An arginine just behind the N-terminus marked the centre of this site, where both chains of an antibody Fv met. It belonged to the target, a large polyvalent protein-associated domain-containing protein from Coriobacteriia, possibly represented here by a single domain.

Target sequence: MRHFFMEIDGMTVTYGDIVKGRLCDTVPYYVERDDGEGDFDFAQGSLPTCTPAKSKGFAESELWDIESFMRDNMHNIYDQIRGEGAWA

Starting Fv: VH: EVQLVQSGAEVKKPGESLKISCKGSGYTFTNYFIGWVRQMPGKGLEWMGYIAPQSSSTRYSEKFKVQVTISADKSISTAYLQWSSLKASDTAMYYCAREGGKPGSIGYLPVWGQGTLVTVSS VL: DIVMTQTPLSLSVTPGQPASISCRSSQSLLFAGDDTELHWYLQKPGQSPQLLIYEVSNRFSGVPDRFSGSGSGTDFTLKISRVEAEDVGVYYCMQSLQLRYTFGQGTKVEIK

Modelled complex:
Amino acid sequence: MRHFFMEIDGMTVTYGDIVKGRLCDTVPYYVERDDGEGDFDFAQGSLPTCTPAKSKGFAESELWDIESFMRDNMHNIYDQIRGEGAWA
Amino acid sequence: EVQLVQSGAEVKKPGESLKISCKGSGYTFTNYFIGWVRQMPGKGLEWMGYIAPQSSSTRYSEKFKVQVTISADKSISTAYLQWSSLKASDTAMYYCAREGGKPGSIGYLPVWGQGTLVTVSS
Amino acid sequence: DIVMTQTPLSLSVTPGQPASISCRSSQSLLFAGDDTELHWYLQKPGQSPQLLIYEVSNRFSGVPDRFSGSGSGTDFTLKISRVEAEDVGVYYCMQSLQLRYTFGQGTKVEIK
């Protein structure tokens, strides 16, 4: 099930349900941005790794910013999964 | 118990403004997005956009982002769709729908309003 | 935007017989793992749309088990095992992978 996290700098950040793993659980994320031409730039990855695994349209410096944002905010995403945070 | 109740049918002339409403009840309004869907007479469904009522964050279909404004007043659990200047081509049924089945979930539309028929004719 | 294409656009079914509706997307609707962002709605004559199936195959609360969904990637199917008079209406698929949602054109199902 997909969940909204935040809209920032024209990017919409969403995440999915916990994926159980043998060593650790992961949470997939998807970031999209309107490209101004009727399509979308996107970046996909997982918490806690945060590094985008797949993307289109973002520059490398923007992907670094997305990784940093996800790393800085993953505790807030985990709090929302636990039902502790207000939704945006 | 979860319900979306929309304002009544409207008959308007080209150039007039209009604001229609969608009131949510039976759930925590700020936990869910409200989307708007247009259905022109005899046509299919078109997603127009959504609002996150807690933050007033909005997203529009490209087709509609210049045509309409989506807003909400969370103090009265109500979302709005409005036009500054109606055209005859705005004649349609307009539905509001709540996104998701759990707080913060998005994508699918489990709860729909009854629709508001808007007729724009000279 | 992701284009959703339904076939057929119209379907006339003898009561008690099965029906099948196809939906194809212009790109994969896989979000992550087994989460695929494809949903089905029914609009009965004179009514608001109602959710039937979310995320490919999950029946929404109160939906009869004669309705089933399947598919993956870009190809999806809604099946009705035995069509009843109350199943008449227009069926729509919808994608929510991109946050500009798009519907298919609709498939009108009627009893002959």

Nothing was measured: the structures were computed, and every binding verdict was a prediction drawn from a modelled interface. Numbering runs sequentially along each chain; binder residues are labelled heavy or light, and unlabelled residues are the target's.

At the start, Arg2 was surrounded by light Phe31 and light Glu37 and hydrogen-bonded to the backbones of light Ser96 and light Leu97. Heavy CDR3 ran along Met1 through Phe4, pairing backbone to backbone, and also reached Trp87. At an acidic patch, heavy Arg59 formed a salt bridge with Glu32, and light Arg100 formed one with Asp34.

## Candidate 1

Heavy Pro103 to Tyr was combined with light Asp34 to Glu, and the predicted verdict was a severely impaired binder. The proline had rested against Trp87, whereas the light aspartate had no lasting target contact. The variant could not be placed reliably, and this pairing could not show which substitution was responsible.

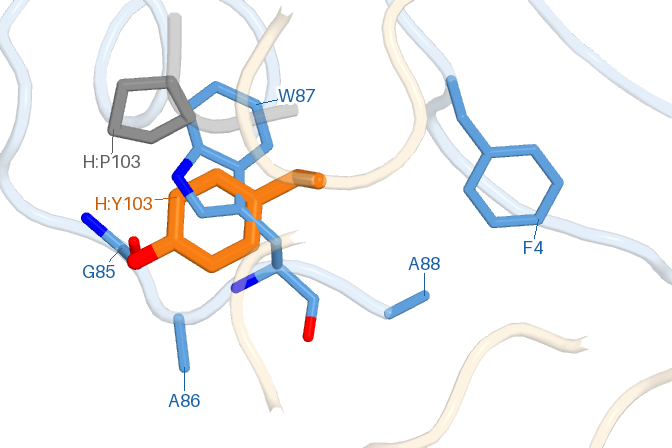
Heavy Pro103 to Tyr is overlaid on the earlier pose, with the old side chain gray, the new one orange, and target residues including Phe4 and Trp87 blue. Dashes in these pictures mark polar contacts in a single prediction; the description keeps to bonds found in a majority of the models.

## Candidate 2

With heavy Pro103 to Tyr alone, predicted binding trailed far behind that of the current lead, still the starting Fv. Again no dependable pose emerged, so the tyrosine was sufficient for the loss. Its large ring may have fitted poorly where the compact proline met Trp87.

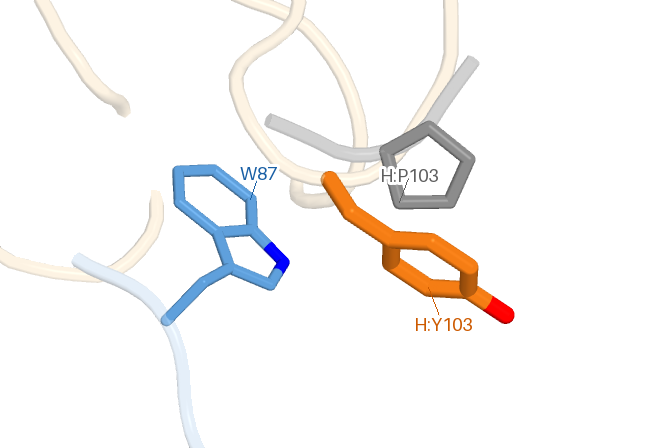
Heavy Pro103 to Tyr is shown beside target Trp87.

## Candidate 3

The binder bearing heavy Phe33 to Leu and heavy Pro103 to Tyr was predicted to engage far less tightly than the current lead. The original residues had touched Phe4 and Trp87 respectively, but the variant's placement was uncertain. Since the tyrosine was damaging alone, little could be learned about the leucine.

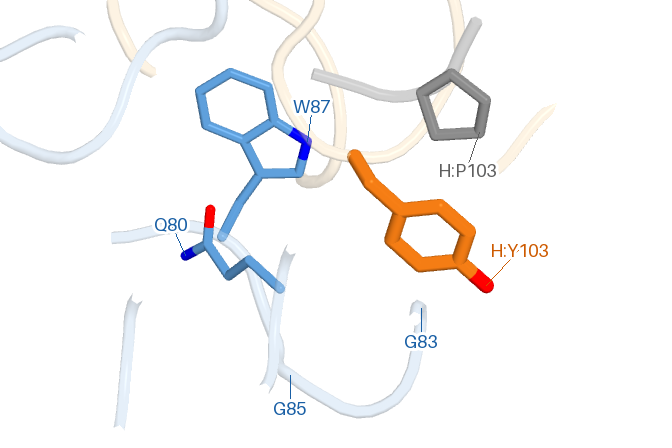
Heavy Pro103 to Tyr appears with target Gln80, Gly83, Gly85 and Trp87.

## Candidate 4

The model suggested that heavy Pro103 to Leu lowered affinity. Leucine kept the contact with Trp87, while His3 gained a hydrogen bond from heavy Ser105 and lost its packing against heavy Ile106. The branched side chain may have shifted how the loop sat along the target strand.

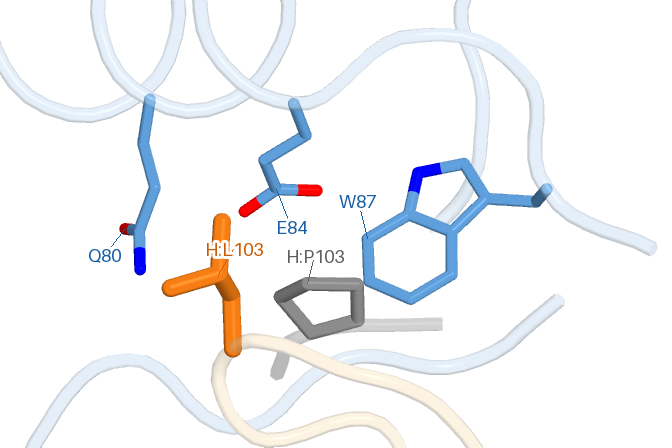
Heavy Pro103 to Leu appears with target Gln80, Glu84 and Trp87.

## Candidate 5

For light Glu37 to Ala, the computed verdict was a greatly impaired binder. The glutamate had lain against Arg2, and without it no trustworthy pose was found. Alanine removed both reach and negative charge, either of which could have helped accommodate the arginine.

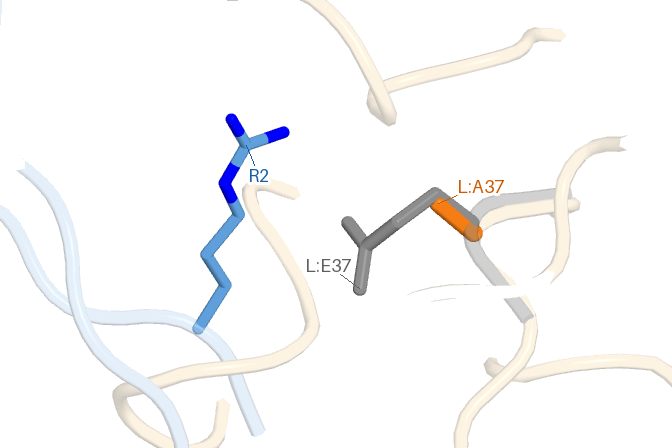
Light Glu37 to Ala is overlaid on the earlier pose beside target Arg2.

## Candidate 6

Predicted binding by the heavy Gln54 to Lys variant resembled that of the current lead, which was retained. Glutamine had touched the C-terminal Ala88; lysine found no steady partner, and heavy Tyr108 lost contact with Met1. Neither loss carried an evident cost.

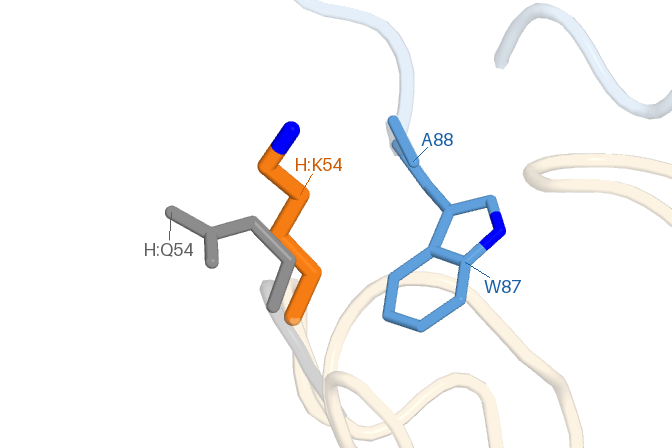
Heavy Gln54 to Lys is shown with target Trp87 and Ala88.

## Candidate 7

The binder bearing heavy Gln54 to Gly was expected to engage about as tightly as the current lead and was not adopted. Removing the side chain also removed the Ala88 contact. Together with the lysine result, this suggested that the contact contributed little.

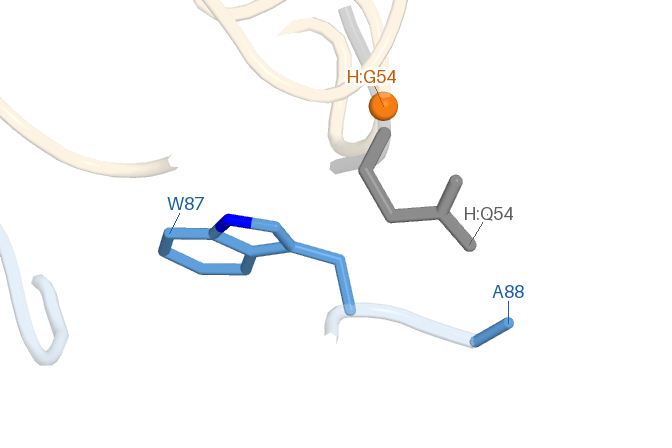
Heavy Gln54 to Gly is shown with target Trp87 and Ala88.

## Candidate 8

Heavy Pro103 to Lys left modelled affinity about where it was, and proline stayed. Lysine still met Trp87, and light Arg100 gained a hydrogen bond to the Asp39 backbone. A slender, flexible chain could perhaps lie along the indole where branched leucine and aromatic tyrosine fitted less easily.

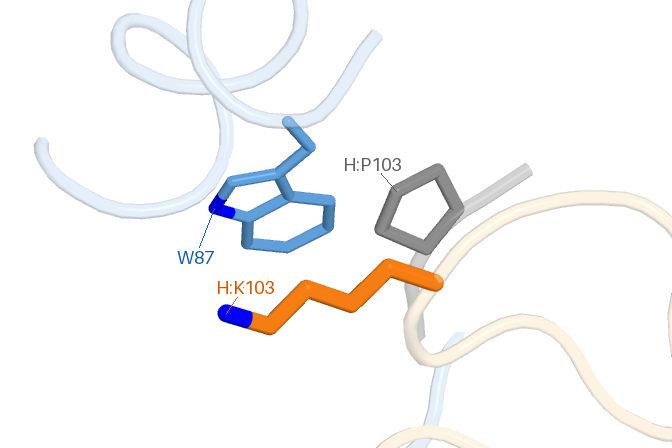
Heavy Pro103 to Lys is shown beside target Trp87.

## Candidate 9

Heavy Gly104 to Tyr with heavy Ser105 to Ala gave a binder predicted to be roughly equivalent, and neither was kept. The backbone hydrogen bond to Phe4 survived, alanine touched Met1 as serine had, and tyrosine added packing against Gln80. Light Asp35, however, came near the similarly charged Asp17. These effects may have cancelled, or each may have been small.

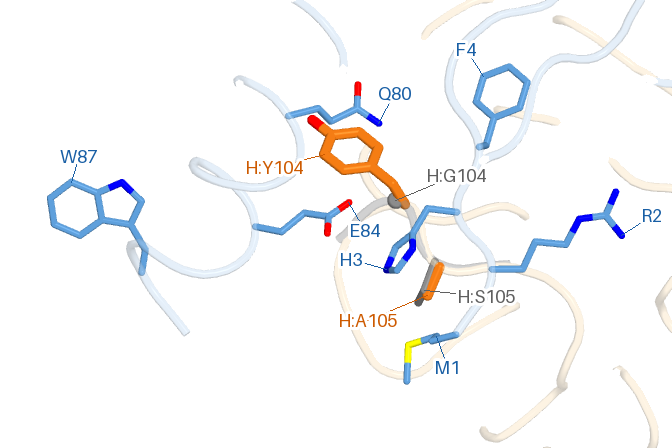
Heavy Gly104 to Tyr and heavy Ser105 to Ala appear with target residues including Met1, Phe4 and Gln80.

## Candidate 10

Predicted binding by the light Leu99 to Glu variant trailed that of the current lead. Leucine had packed against Thr12 and Glu32, with a backbone hydrogen bond to the latter. Glutamate kept that bond, added one to Thr12 and reached Phe40, while heavy Phe33 gained contact with Trp87. But the new carboxylate sat near Glu32, and repulsion probably outweighed the gains.

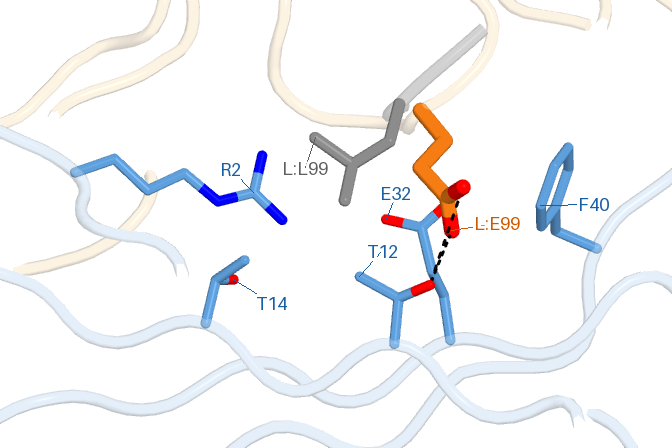
Light Leu99 to Glu appears with target Arg2, Thr12, Thr14, Glu32 and Phe40.

## Candidate 11

With light Leu97 to Ile, the binder was predicted to hold about as tightly as the current lead, which stood. The backbone hydrogen bond to Arg2 persisted, but packing against Tyr30 disappeared, as did the backbone bond between light Asp1 and Gly38. The contacts did not explain why these losses were tolerated.

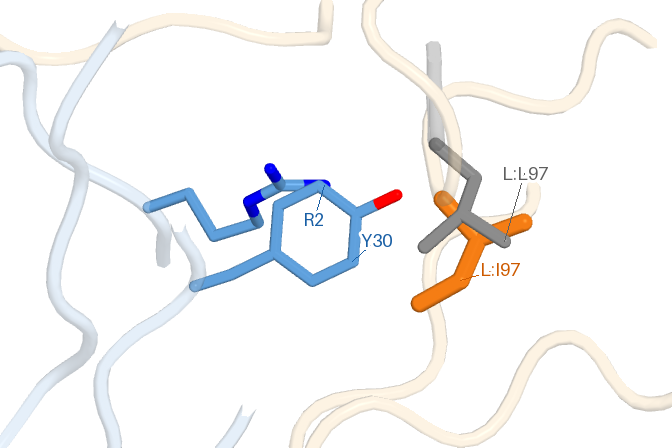
Light Leu97 to Ile is shown with target Arg2 and Tyr30.

## Candidate 12

The model suggested that light Leu99 to Asp left affinity much lower than before. Leucine's contacts with Thr12 and Glu32 gave way to an unresolved pose. Both acids had now fared poorly here, consistent with repulsion from Glu32; the shorter aspartate also offered less hydrocarbon for packing.

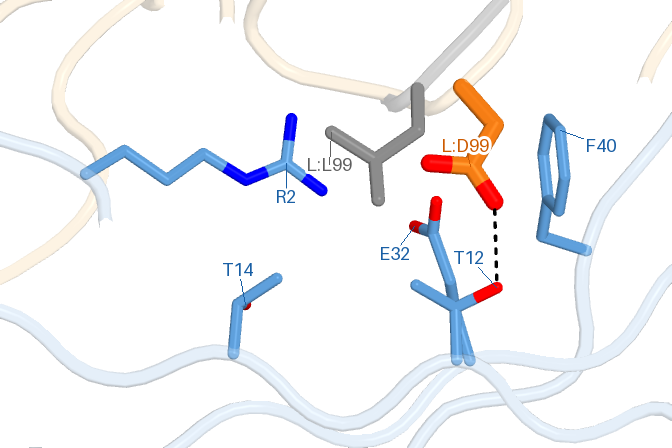
Light Leu99 to Asp appears with target Arg2, Thr12, Thr14, Glu32 and Phe40.

## Candidate 13

For light Leu97 to Met, the predicted verdict was an improved binder, and it became the current lead. Methionine preserved both the backbone bond to Arg2 and the packing against Tyr30, while light Asp35 gained a hydrogen bond to the Arg2 backbone. An unbranched side chain may have fitted the aromatic ring better and let neighbouring loops settle around the arginine.

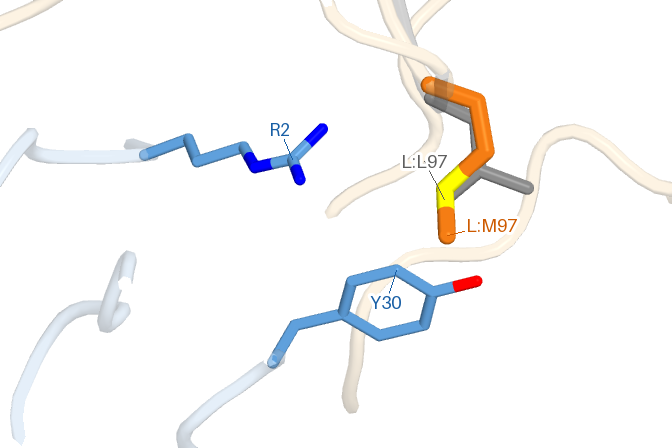
Light Leu97 to Met is shown with target Arg2 and Tyr30.

## Candidate 14

Predicted binding by the heavy Tyr108 to Trp variant surpassed that of the current lead, and the substitution was carried forward. Both rings lay against Met1, and no other contact changed. The broader indole plausibly covered more of the methionine, whose sulfur-containing side chain pairs well with aromatic surfaces.

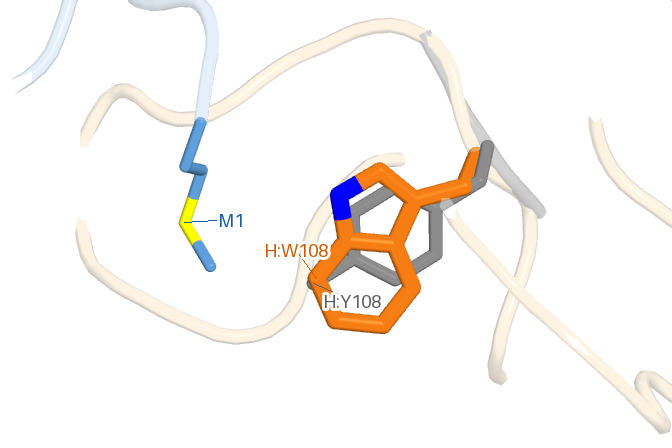
Heavy Tyr108 to Trp is shown beside target Met1.

## Candidate 15

The binder bearing heavy Ala52 to Trp and light Arg100 to Gln was expected to engage far less tightly than the current lead. Alanine had only grazed Ala88, whereas tryptophan reached Phe4. Glutamine stayed against Phe40 but lacked arginine's salt bridge to Asp34 and hydrogen bond to the Gly38 backbone. Packing also vanished between heavy Ile106 and His3, heavy Trp108 and Met1, and light Gln98 and Phe40. Lost charge pairing, added bulk or both could have been responsible.

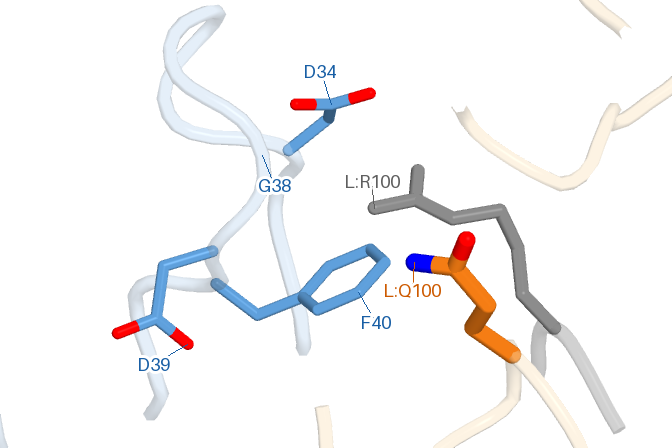
Light Arg100 to Gln appears with target Asp34, Gly38, Asp39 and Phe40.

## Candidate 16

Heavy Pro103 to Tyr, now made in the current lead, left modelled affinity far lower. Tyrosine met Trp87 as proline had, but heavy Lys102 lost contact with Met1, heavy Ile106 with His3, and light Leu99 with Arg2. Accommodating the ring apparently disturbed the fit along the target's N-terminus.

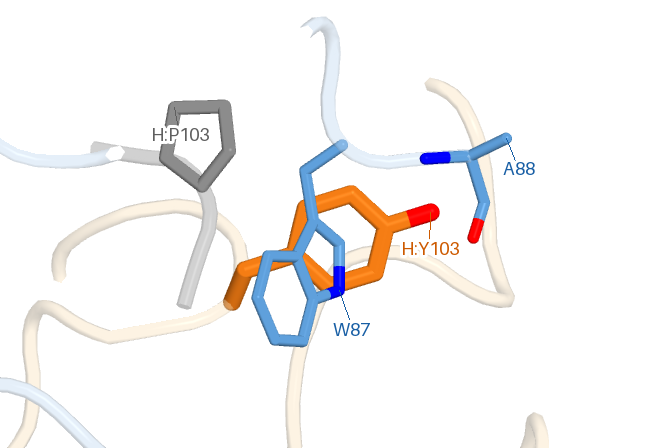
Heavy Pro103 to Tyr appears with target Trp87 and Ala88, with the old binder overlaid on the new pose.

## Candidate 17

Heavy Phe33 to Leu with heavy Ala52 to Val produced a predicted improvement and became the current lead. Leucine kept phenylalanine's contact with Phe4, and valine joined it there in place of alanine's glancing touch on Ala88. Heavy Arg59 added packing against Glu32 and a salt bridge to Asp34, and heavy Ile106 reached Thr14. In exchange, heavy Ser57 lost its hydrogen bond to Glu7, light Leu99 its contact with Arg2, and light Arg100 its contact with Phe40. Redistributing bulk around Phe4 may have seated the Fv better, though neither substitution could be credited alone.

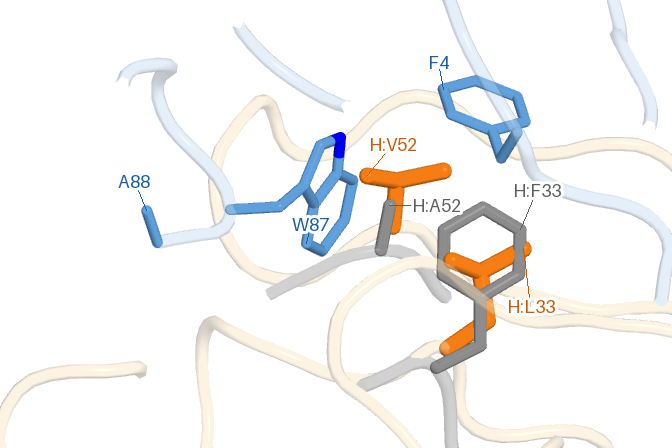
Heavy Phe33 to Leu and heavy Ala52 to Val appear with target Phe4, Trp87 and Ala88.

## Candidate 18

With heavy Pro103 to Tyr in this background, predicted binding fell far behind that of the current lead. The Trp87 contact remained, but heavy Ile106 lost Thr14, and light Asp35 approached the negatively charged Asp17. Once more, the ring seemed to exact its cost elsewhere in the interface.

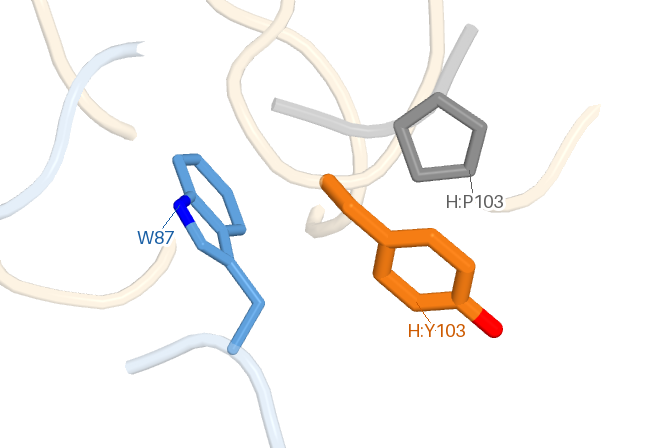
Heavy Pro103 to Tyr is shown beside target Trp87.

## The resulting design

Candidate 17 was the best overall, with predicted binding far better than that of the starting Fv and a confidently modelled interface. It carried light Leu97 to Met, heavy Tyr108 to Trp, heavy Phe33 to Leu and heavy Ala52 to Val.

Final Fv: VH: EVQLVQSGAEVKKPGESLKISCKGSGYTFTNYLIGWVRQMPGKGLEWMGYIVPQSSSTRYSEKFKVQVTISADKSISTAYLQWSSLKASDTAMYYCAREGGKPGSIGWLPVWGQGTLVTVSS VL: DIVMTQTPLSLSVTPGQPASISCRSSQSLLFAGDDTELHWYLQKPGQSPQLLIYEVSNRFSGVPDRFSGSGSGTDFTLKISRVEAEDVGVYYCMQSMQLRYTFGQGTKVEIK

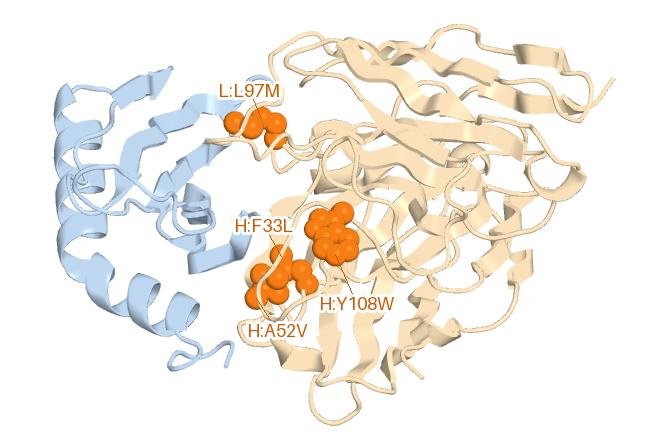
The final complex is shown with the target pale blue, the binder pale orange and the substituted side chains as orange spheres.

## What the predictions favored

The predictions favored a binder that enclosed the target's N-terminal residues. Arg2 was held by light Glu37, light Phe31 and backbone hydrogen bonds from light CDR3, while heavy Gly104 and heavy Ile106 paired with the target strand. Around this core, the preferred side chains were tryptophan at heavy 108 against Met1, flexible methionine at light 97 against Tyr30, and medium-sized aliphatic residues at heavy 33 and 52, taken together, against Phe4. The best design met Glu32 and Asp34 with arginines at heavy 59 and light 100, alongside an uncharged leucine at light 99.

Heavy 54 tolerated change, and heavy 103 accepted proline or lysine beside Trp87. The predictions argued against leucine and especially tyrosine at heavy 103, against acids at light 99, and against trimming light Glu37 to alanine. They also disfavored combining tryptophan at heavy 52 with glutamine at light 100.